Fitting a nanobody to the C-terminal domain of Spo0A

How do you bind a surface where grease and charge sit side by side? That was the problem posed by the Spo0A C-terminal domain-containing protein from an unclassified Anaerotruncus. Its site mixed leucines and isoleucines with acidic side chains along helices, next to a loop carrying a tyrosine. Burying the first kind pays, while burying the second without a partner costs. Every structure and binding effect I describe was computed, and none was measured.

The target sequence was: MTETPLQPIYSLKELLRILHISKAYDGYPLLVTAVELAMEDEDRLLRVTKLLYPEIARRHGTSTVCVQKNLRKVIAVCWEHDGKNRIQAISGLCYEQKPTPEIFIGILADYMEKIQRGGKSR

The starting nanobody was: QVQLVESGGGLVQPRGSLRLSCAASGFIFGFFYMSWYRQAPGKEREMVSTIRILGGRTNYSDSVKGRFTISRDNAKNTVYLHMNSLKPEDTAVYYCNAKGSDENPWGQGTQVTVSS

Predicted structure:
């Protein structure tokens, strides 16, 4: 298994597959929206309870409590499937504890931005 | 709540060097940015340098570019400001700041004085 096989990656879905984040989880579509919103405006990560979770909830017709619960579940699953090493591979940082949802989303958003800007194009 | 404590300030001659430290009481990877600001007497607080925790991208004010370097030590939860070629205009209280989700702590500051 290569930790950065995402050089040919074309979508966030491929990144999530490599992180062992299944489409079967209710948090999967919420996480996709969360990463896309953070890529549009990184400031959303500085104020997740005001700027991020409510927008995810509105787009998916659910509550902010439900958004938070389902995102936590998906992140916990990722962490249990060798998440420390996978997070280190994509972030370059060694997380000694499971990241918070906002940090996890930030890691994914940063990685996707690097692929879009620096990997194959300038 | 995470506390930030600055150190390393002092009196230095022009063209001298200092290293400021900002020690966090907690895990710095829970923040998105760590920054240095400064405030000279009678002036407004201004940004000096910032480091994005993910990826390590740095930014500097024009007045310090090429002279100051921000860096971090992950094992010590500490961010540094390496100041070279110091000028009297750099005299100020230097503050450390962190930006996390819904949390934005400040340190109490450390005095840097560049004498004639």
């Amino acid at each position: 298994m290569t930790e950065t096989p995402l050089q040919p990656i074309y979508s966030l879905k491929e990144l999530l597959r490599i992180l062992h984040i299944s489409k079967a989880y209710d948090g999967y579509p919420l996480l996709v929206t969360a990463v896309e919103l953070a890529m549009e405006d990184e400031d959303r990560l500085l104020r997740v309870t005001k700027l991020l979770y409510p927008e995810i909830a509105r787009r998916h017709g659910t509550s902010t409590v439900c958004v938070q619960k389902n995102l936590r579940k998906v992140i916990a699953v990722c962490w249990e499937h060798d998440g420390k090493n996978r997070i280190q591979a994509i972030s370059g940082l060694c997380y000694e504890q499971k990241p918070t949802p906002e940090i996890f989303i930030g890691i994914l958003a940063d990685y996707m931005e690097k692929i879009q800007r620096g990997g194959k194009s300038r | 709540q995470v506390q930030l404590v600055e150190s390393g300030g002092g009196l230095v001659q022009p063209r001298g060097s200092l290293r400021l430290s900002c020690a966090a009481s907690g895990f710095i990877f829970g923040f998105f940015y760590m920054s240095w600001y400064r405030q000279a007497p009678g002036k407004e607080r201004e940004m000096v340098s910032t480091i994005r925790i993910l990826g390590g991208r740095t930014n500097y004010s024009d007045s310090v570019k090429g002279r100051f370097t921000i860096s971090r030590d992950n094992a010590k939860n500490t961010v540094y400001l390496h100041m070279n070629s110091l000028k009297p205009e750099d005299t100020a209280v230097y503050y450390c700041n962190a930006k996390g989700s819904d949390e934005n702590p400040w340190g109490q500051g450390t005095q840097v004085t560049v004498s004639s």

I number each chain sequentially, without an antibody numbering scheme. Every swap was in the binder, and each mutant was built on and compared with the best design so far, which I call the template.

We begin in CDR1, with F29Y, G30K and F32M. F29 had rested on the target's L93 and Y95, G30 had grazed its I103, and F32 had packed against its L45, L46, E102 and I103. Once these swaps were in the sequence, predicted affinity was lower. No reliable pose emerged, and with all three changed together, none could be singled out.

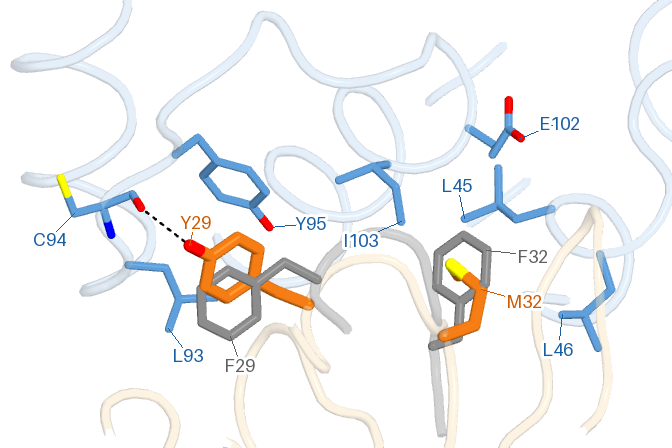
F32M and F29Y near the target's L45, L46, Y95 and I103, with old side chains gray, new ones orange and target residues blue. These views use one predicted model apiece and draw its polar contacts as dashes; the text counts only contacts that most of the models share.

Next came G100S in CDR3, where the glycine had only brushed the target's L46. Modelled binding worsened. The serine still just brushed L46, but the pose shifted. The binder's F29 moved from the target's Y95 to G106 and I107, F32 left I103, and Y33 lost its hydrogen bond to the target's E42. Perhaps replacing the flexible glycine changed how the loop sat.

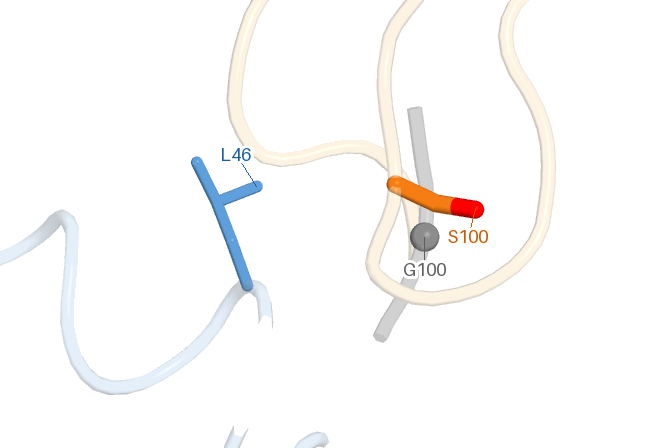
G100S beside the target's L46.

F32Y added a hydroxyl to the ring that lay against the target's L45, L46, E102 and I103. Predicted affinity after this swap was sharply reduced. No trustworthy pose remained, and I would infer that this largely oily patch could not accommodate the extra bulk or polarity.

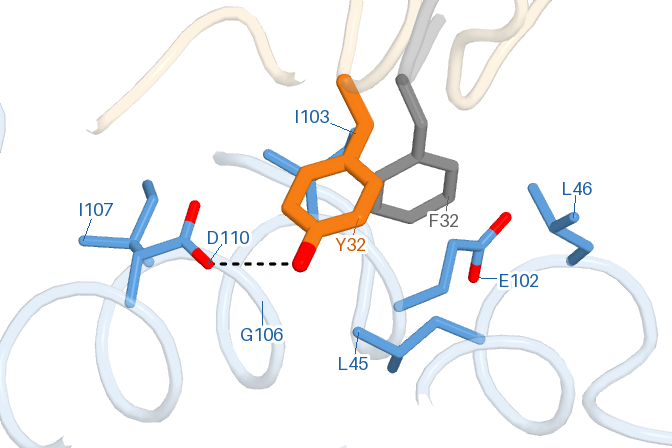
F32Y among the target's L45, L46, E102 and I103.

Another mutant combined F27S, G30A and F32Y. F27 had leaned on the target's Y95, G30 had been near I103, and F32 had covered the oily patch. With these in place, the binder was predicted to underperform the template badly. Its placement was uncertain, and since F32Y alone had done similar damage, we learned little about the other swaps.

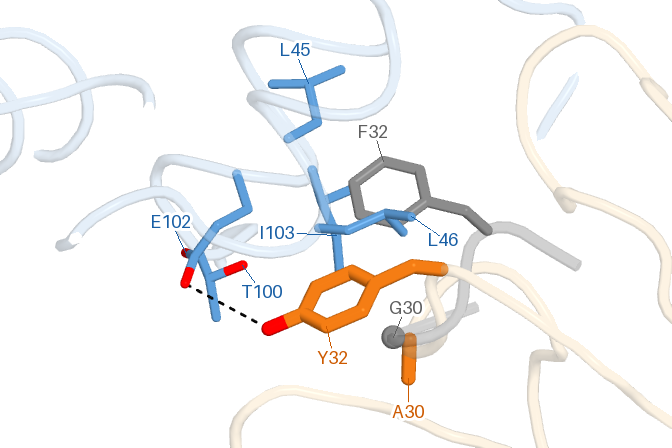
F32Y and G30A near the target's L45, L46, E102 and I103.

In CDR2, R57K replaced an arginine that sat close to the target's R117, positive against positive. Once the lysine was in, predicted affinity was higher, and this mutant became the template. K57 made no lasting contact with the target, and the binder's L54 slipped off G106. Lysine is also positive, so the likely benefit was that the shorter side chain kept its charge away from R117.

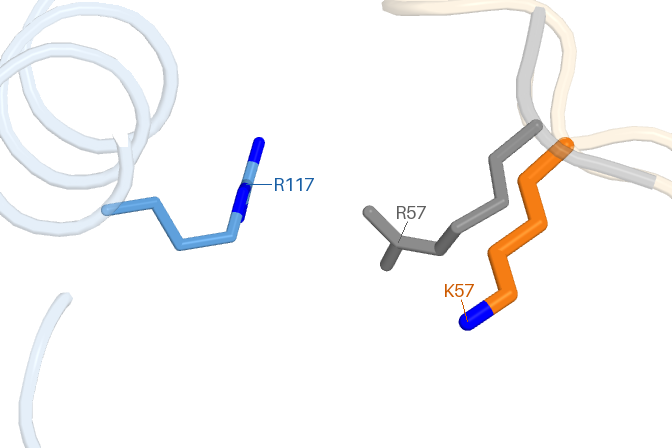
R57K and the target's R117.

L54R put a charge in place of a leucine that now packed on the target's I107 and D110. Computed binding worsened greatly, and no convincing pose was found. An arginine near an aspartate sounds attractive, but I107 probably needed a less polar cover.

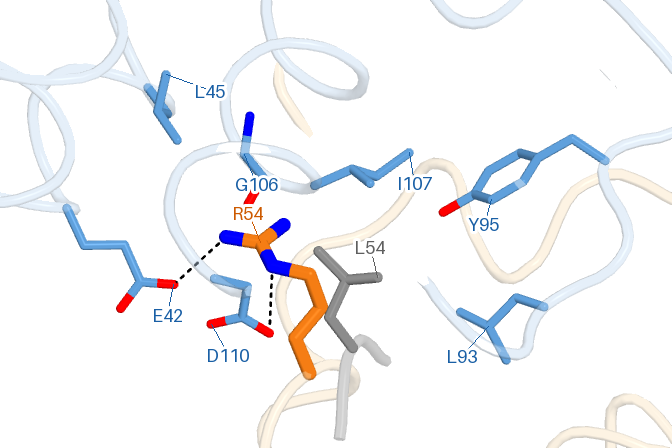
L54R near the target's E42, G106, I107 and D110.

G100S was then tried on the template carrying K57, where the glycine again just grazed the target's L46. Predicted affinity was greatly reduced. This time the binder found no dependable pose, a result that so faint a contact did not explain.

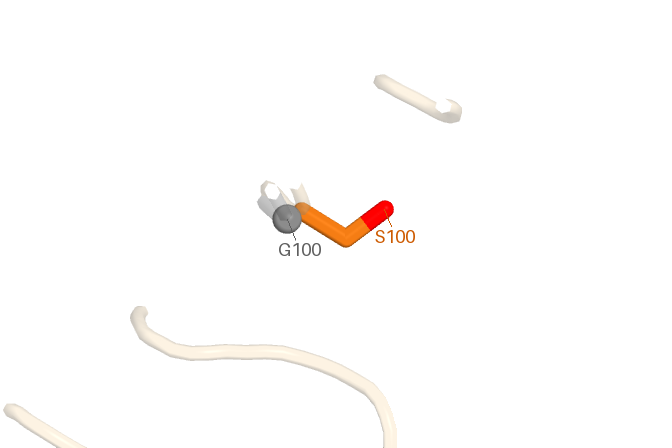
G100S, with no target residue close enough to be drawn.

G30Y, F31W and F32Y enlarged three consecutive CDR1 residues. G30 and F31 had skimmed the target's I103, while F32 had sat on the patch around L45 and L46. The binder was predicted to fall far short of the template, and it could not be placed reliably. Crowding was plausible, though F32Y could have been enough by itself.

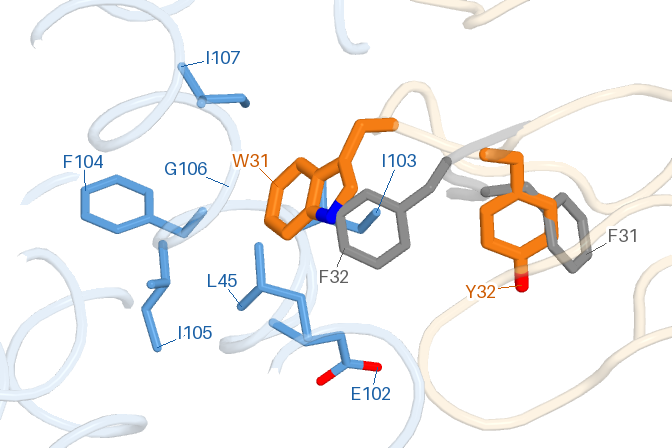
F31W and F32Y, laid onto the earlier design's pose, near the target's L45, E102 and I103.

The next mutant carried F27W, F32L and L54Y, at residues that had touched, respectively, the target's Y95, the oily patch, and I107 with D110. Once they were in, predicted affinity was lower. W27 left Y95 and hardly reached C94, while L32 kept L45, L46 and I103 but not E102. Y54 packed on G106, I107 and D110 and hydrogen-bonded to E42. The binder's R52 gained a salt bridge to E113 and its S101 a hydrogen bond to E102, but K57 approached the target's R117. Lost packing and renewed repulsion may have outweighed the new bonds.

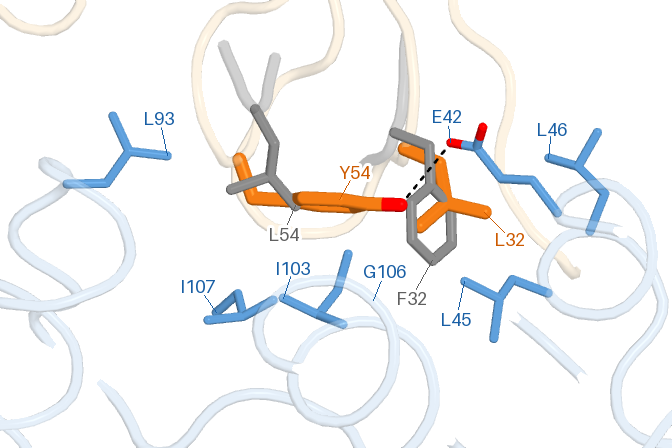
L54Y and F32L among the target's E42, L45, L46, I103 and I107.

R52F replaced the CDR2 arginine that formed salt bridges with the target's E42 and D110. Modelled binding worsened dramatically, with no credible pose. A phenyl ring offers carboxylates neither charge nor hydrogen bonds, so both acids presumably lost their partner.

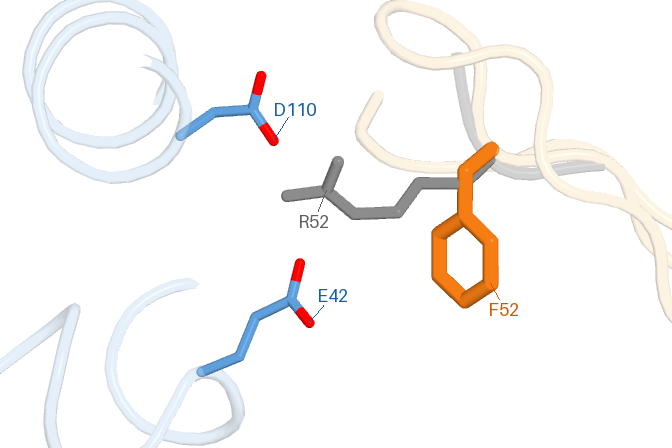
R52F, laid onto the earlier design's pose, with the target's E42 and D110.

F29W, F32Y and R52K came together. F29 had lain along the target's L93, C94 and Y95, F32 on the oily patch, and R52 between the acids. Predicted affinity was steeply reduced, and the pose was unresolved. With F32Y present, this did not tell us whether lysine could stand in for R52.

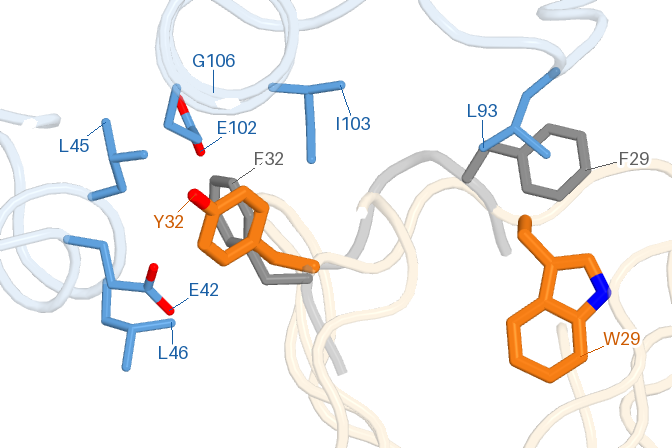
F32Y and F29W near the target's L45, L46, L93 and I103.

Y33F removed just the hydroxyl from a CDR1 tyrosine that hydrogen-bonded to the target's E42. With it gone, the binder was predicted to trail the template by a wide margin. No firm pose survived, which suggested that this bond helped anchor the interface. Notice the contrast with the binder's position 32, next door, where adding a hydroxyl had been so costly.

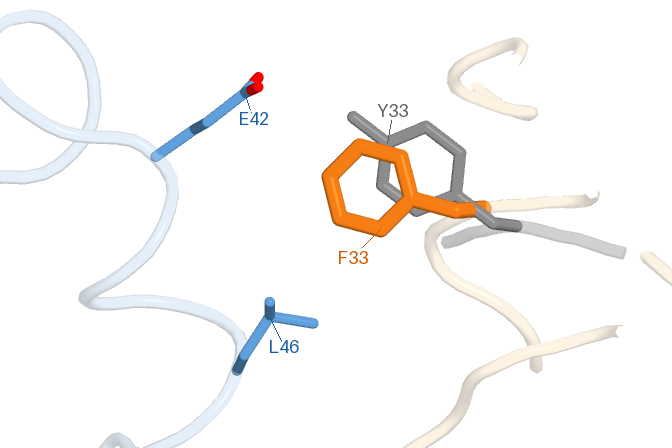
Y33F beside the target's E42 and L46.

F32G stripped away the side chain that packed on the target's L45, L46, E102 and I103. Once it was made, predicted affinity was much lower, and the binder had no well-defined placement. Glycine probably left the patch uncovered, and may also have loosened the loop.

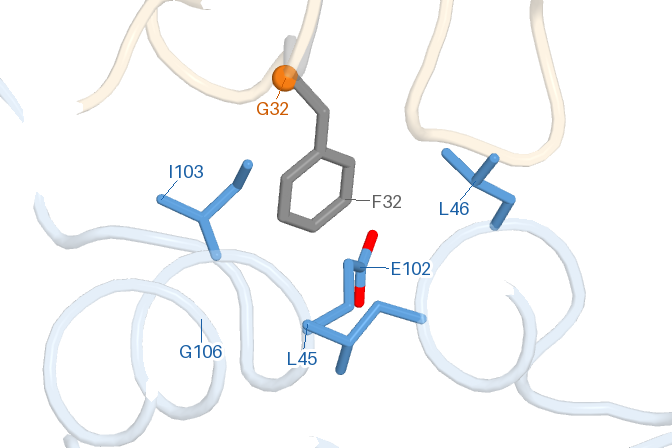
F32G, laid onto the earlier design's pose, by the target's L45, L46, E102 and I103.

Then came G30F, S101I and D102H. G30 had been at the edge of the target's I103. In CDR3, S101 had hydrogen-bonded to the target's backbone at L45 and V48, and D102 had bonded to T49 and, backbone to backbone, to L46. Computed binding worsened severely, without a reliable pose. Isoleucine cannot supply serine's side-chain hydrogen bonds, but that was only one possible cause.

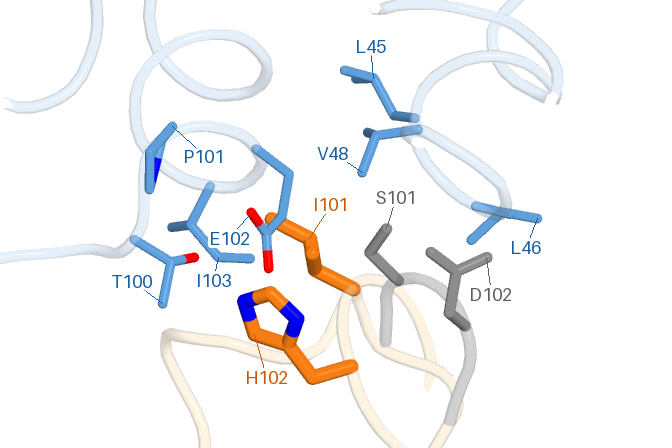
S101I and D102H, laid onto the earlier design's pose, near the target's L45, L46, V48 and E102.

F32L was tested alone, replacing the ring that spanned the target's L45, L46, E102 and I103. Predicted affinity was reduced. The leucine held the nonpolar residues but lost E102, so it seemed to have suitable chemistry and too little reach.

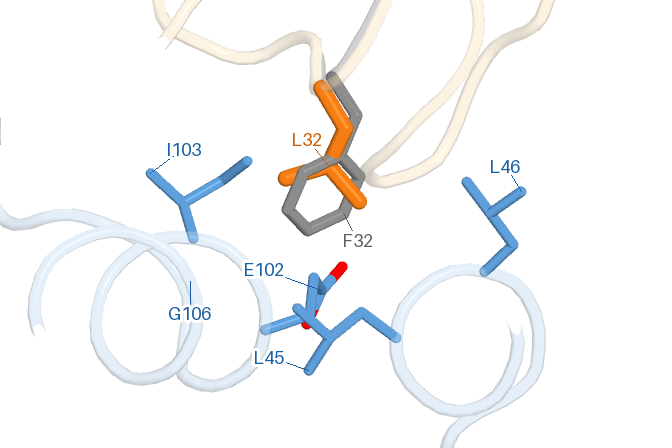
F32L among the target's L45, L46, E102 and I103.

F29G, G30N and K99R changed CDR1 and CDR3 together. F29 had packed on the target's loop from L93 to Y95, G30 had grazed I103, and K99 had made no persistent contact. With these in place, the binder was predicted to outbind the template, and all three were carried forward. G29 hydrogen-bonded through its backbone to Y95, N30 lightly touched Y95 and I103, and R99 packed on L46. The binder's F27 gained the target's C94, while F32 let go of E102. Losing a ring may have let CDR1 settle closer, though no swap could claim the credit alone.

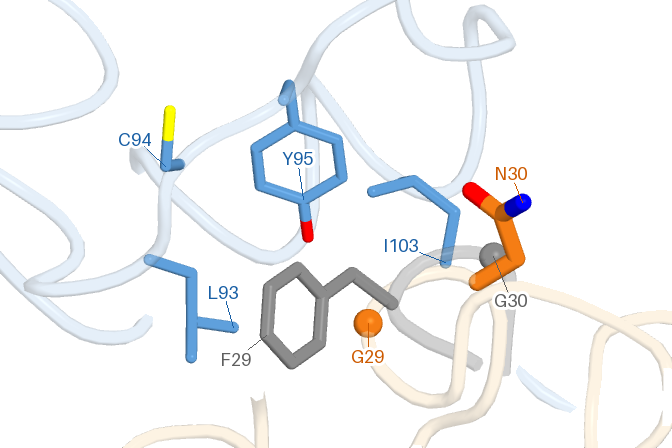
F29G and G30N near the target's L93, C94, Y95 and I103.

F32L returned on this template, where the phenylalanine touched only the target's L45, L46 and I103. Once it was in, predicted affinity was essentially unchanged, and the template stayed. Leucine kept those same contacts, with some reshuffling nearby: the binder's Y33 gained L46, and its S101 traded a hydrogen bond with L45 for one with E102. The ring was no longer reaching E102, so there was probably less to lose.

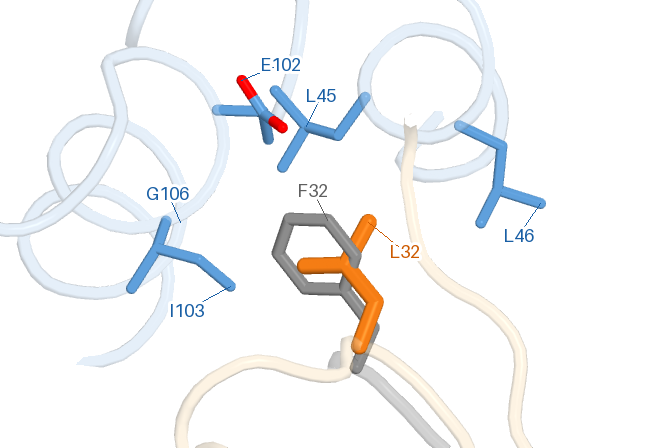
F32L with the target's L45, L46, E102 and I103.

F31P replaced a CDR1 residue that had only skimmed the target's I103. Modelled binding worsened. The proline made no regular contact, F27 came off the target's C94 and Y95, and G29 lost its backbone bond. N30 took up Y95 and I28 met the target's T100, evidently without making up the loss. Proline's constrained backbone had likely reshaped the loop.

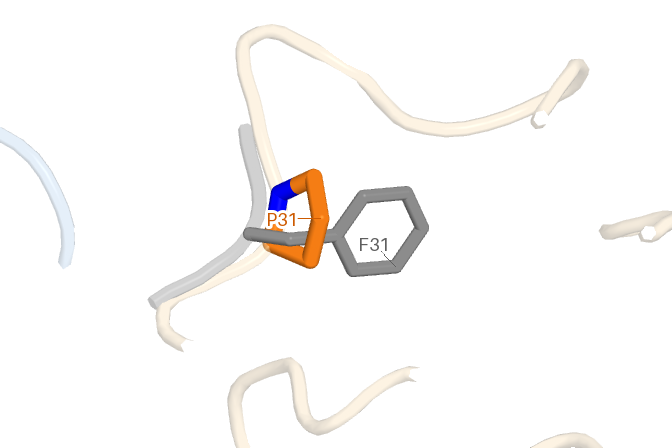
F31P, with no target residue close enough to be drawn.

G100S was also made on the template carrying G29, N30 and R99, with the glycine still just brushing the target's L46. Predicted affinity was improved, and the swap was kept. The serine itself touched L46 no more than before. Elsewhere, F32 regained the target's E102, R52 added a salt bridge to E113, and S101 packed on L46 while giving up its bond to L45; some packing by Y33 and R52 was also lost. The same swap had hurt on earlier templates, so I suspect it acted through loop shape and depended on its neighbours, perhaps R99.

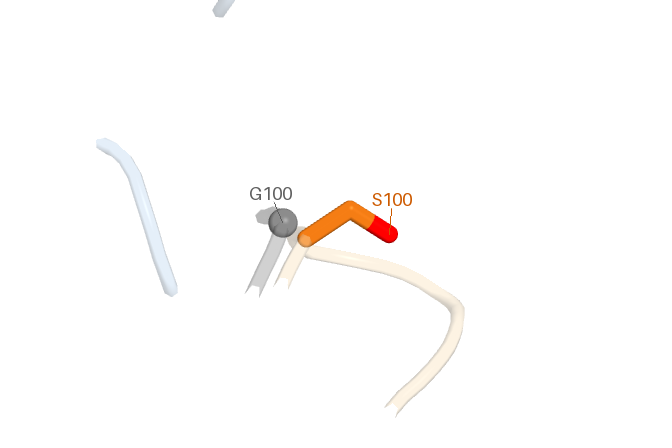
G100S in the binder carrying R99, with no target residue close enough to be drawn.

That mutant was the best overall. It carried F29G, G30N, R57K, K99R and G100S, had a confidently modelled interface, and was predicted to bind far better than the starting nanobody.

Its sequence was: QVQLVESGGGLVQPRGSLRLSCAASGFIGNFFYMSWYRQAPGKEREMVSTIRILGGKTNYSDSVKGRFTISRDNAKNTVYLHMNSLKPEDTAVYYCNARSSDENPWGQGTQVTVSS

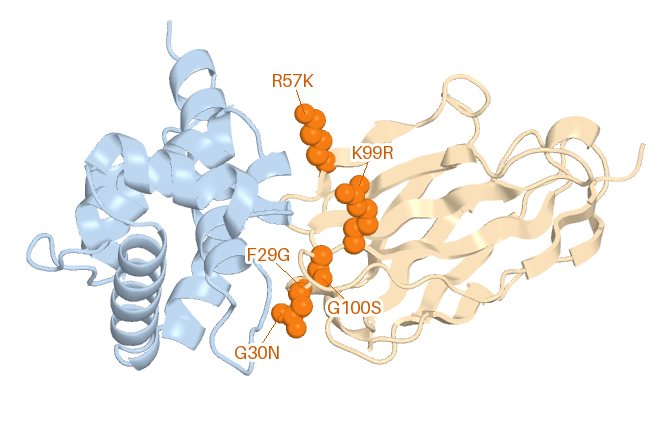
The whole final complex, with the target pale blue, the binder pale orange and side chains that differ from the start as orange spheres.

So what did this target want? The predictions favored a nonpolar side chain at binder position 32, over the target's L45, L46 and I103: phenylalanine, or leucine in one setting, but neither tyrosine nor glycine. They favored Y33 offering its hydroxyl to E42, R52 pairing with E42, D110 and E113, and leucine rather than arginine at 54, against I107. In the best model, the binder's F27 and the backbone of G29 held the target's loop around Y95, while R99 and S101 lay against L46 and S101 bonded to E102.

The predictions argued against proline at binder position 31, and against a positive charge reaching toward the target's R117, although one like-charge pair remained, between the binder's D102 and the target's E102. They favored serine at binder position 100 only after G29, N30 and R99 were present, so a swap was best judged in the sequence that would actually carry it.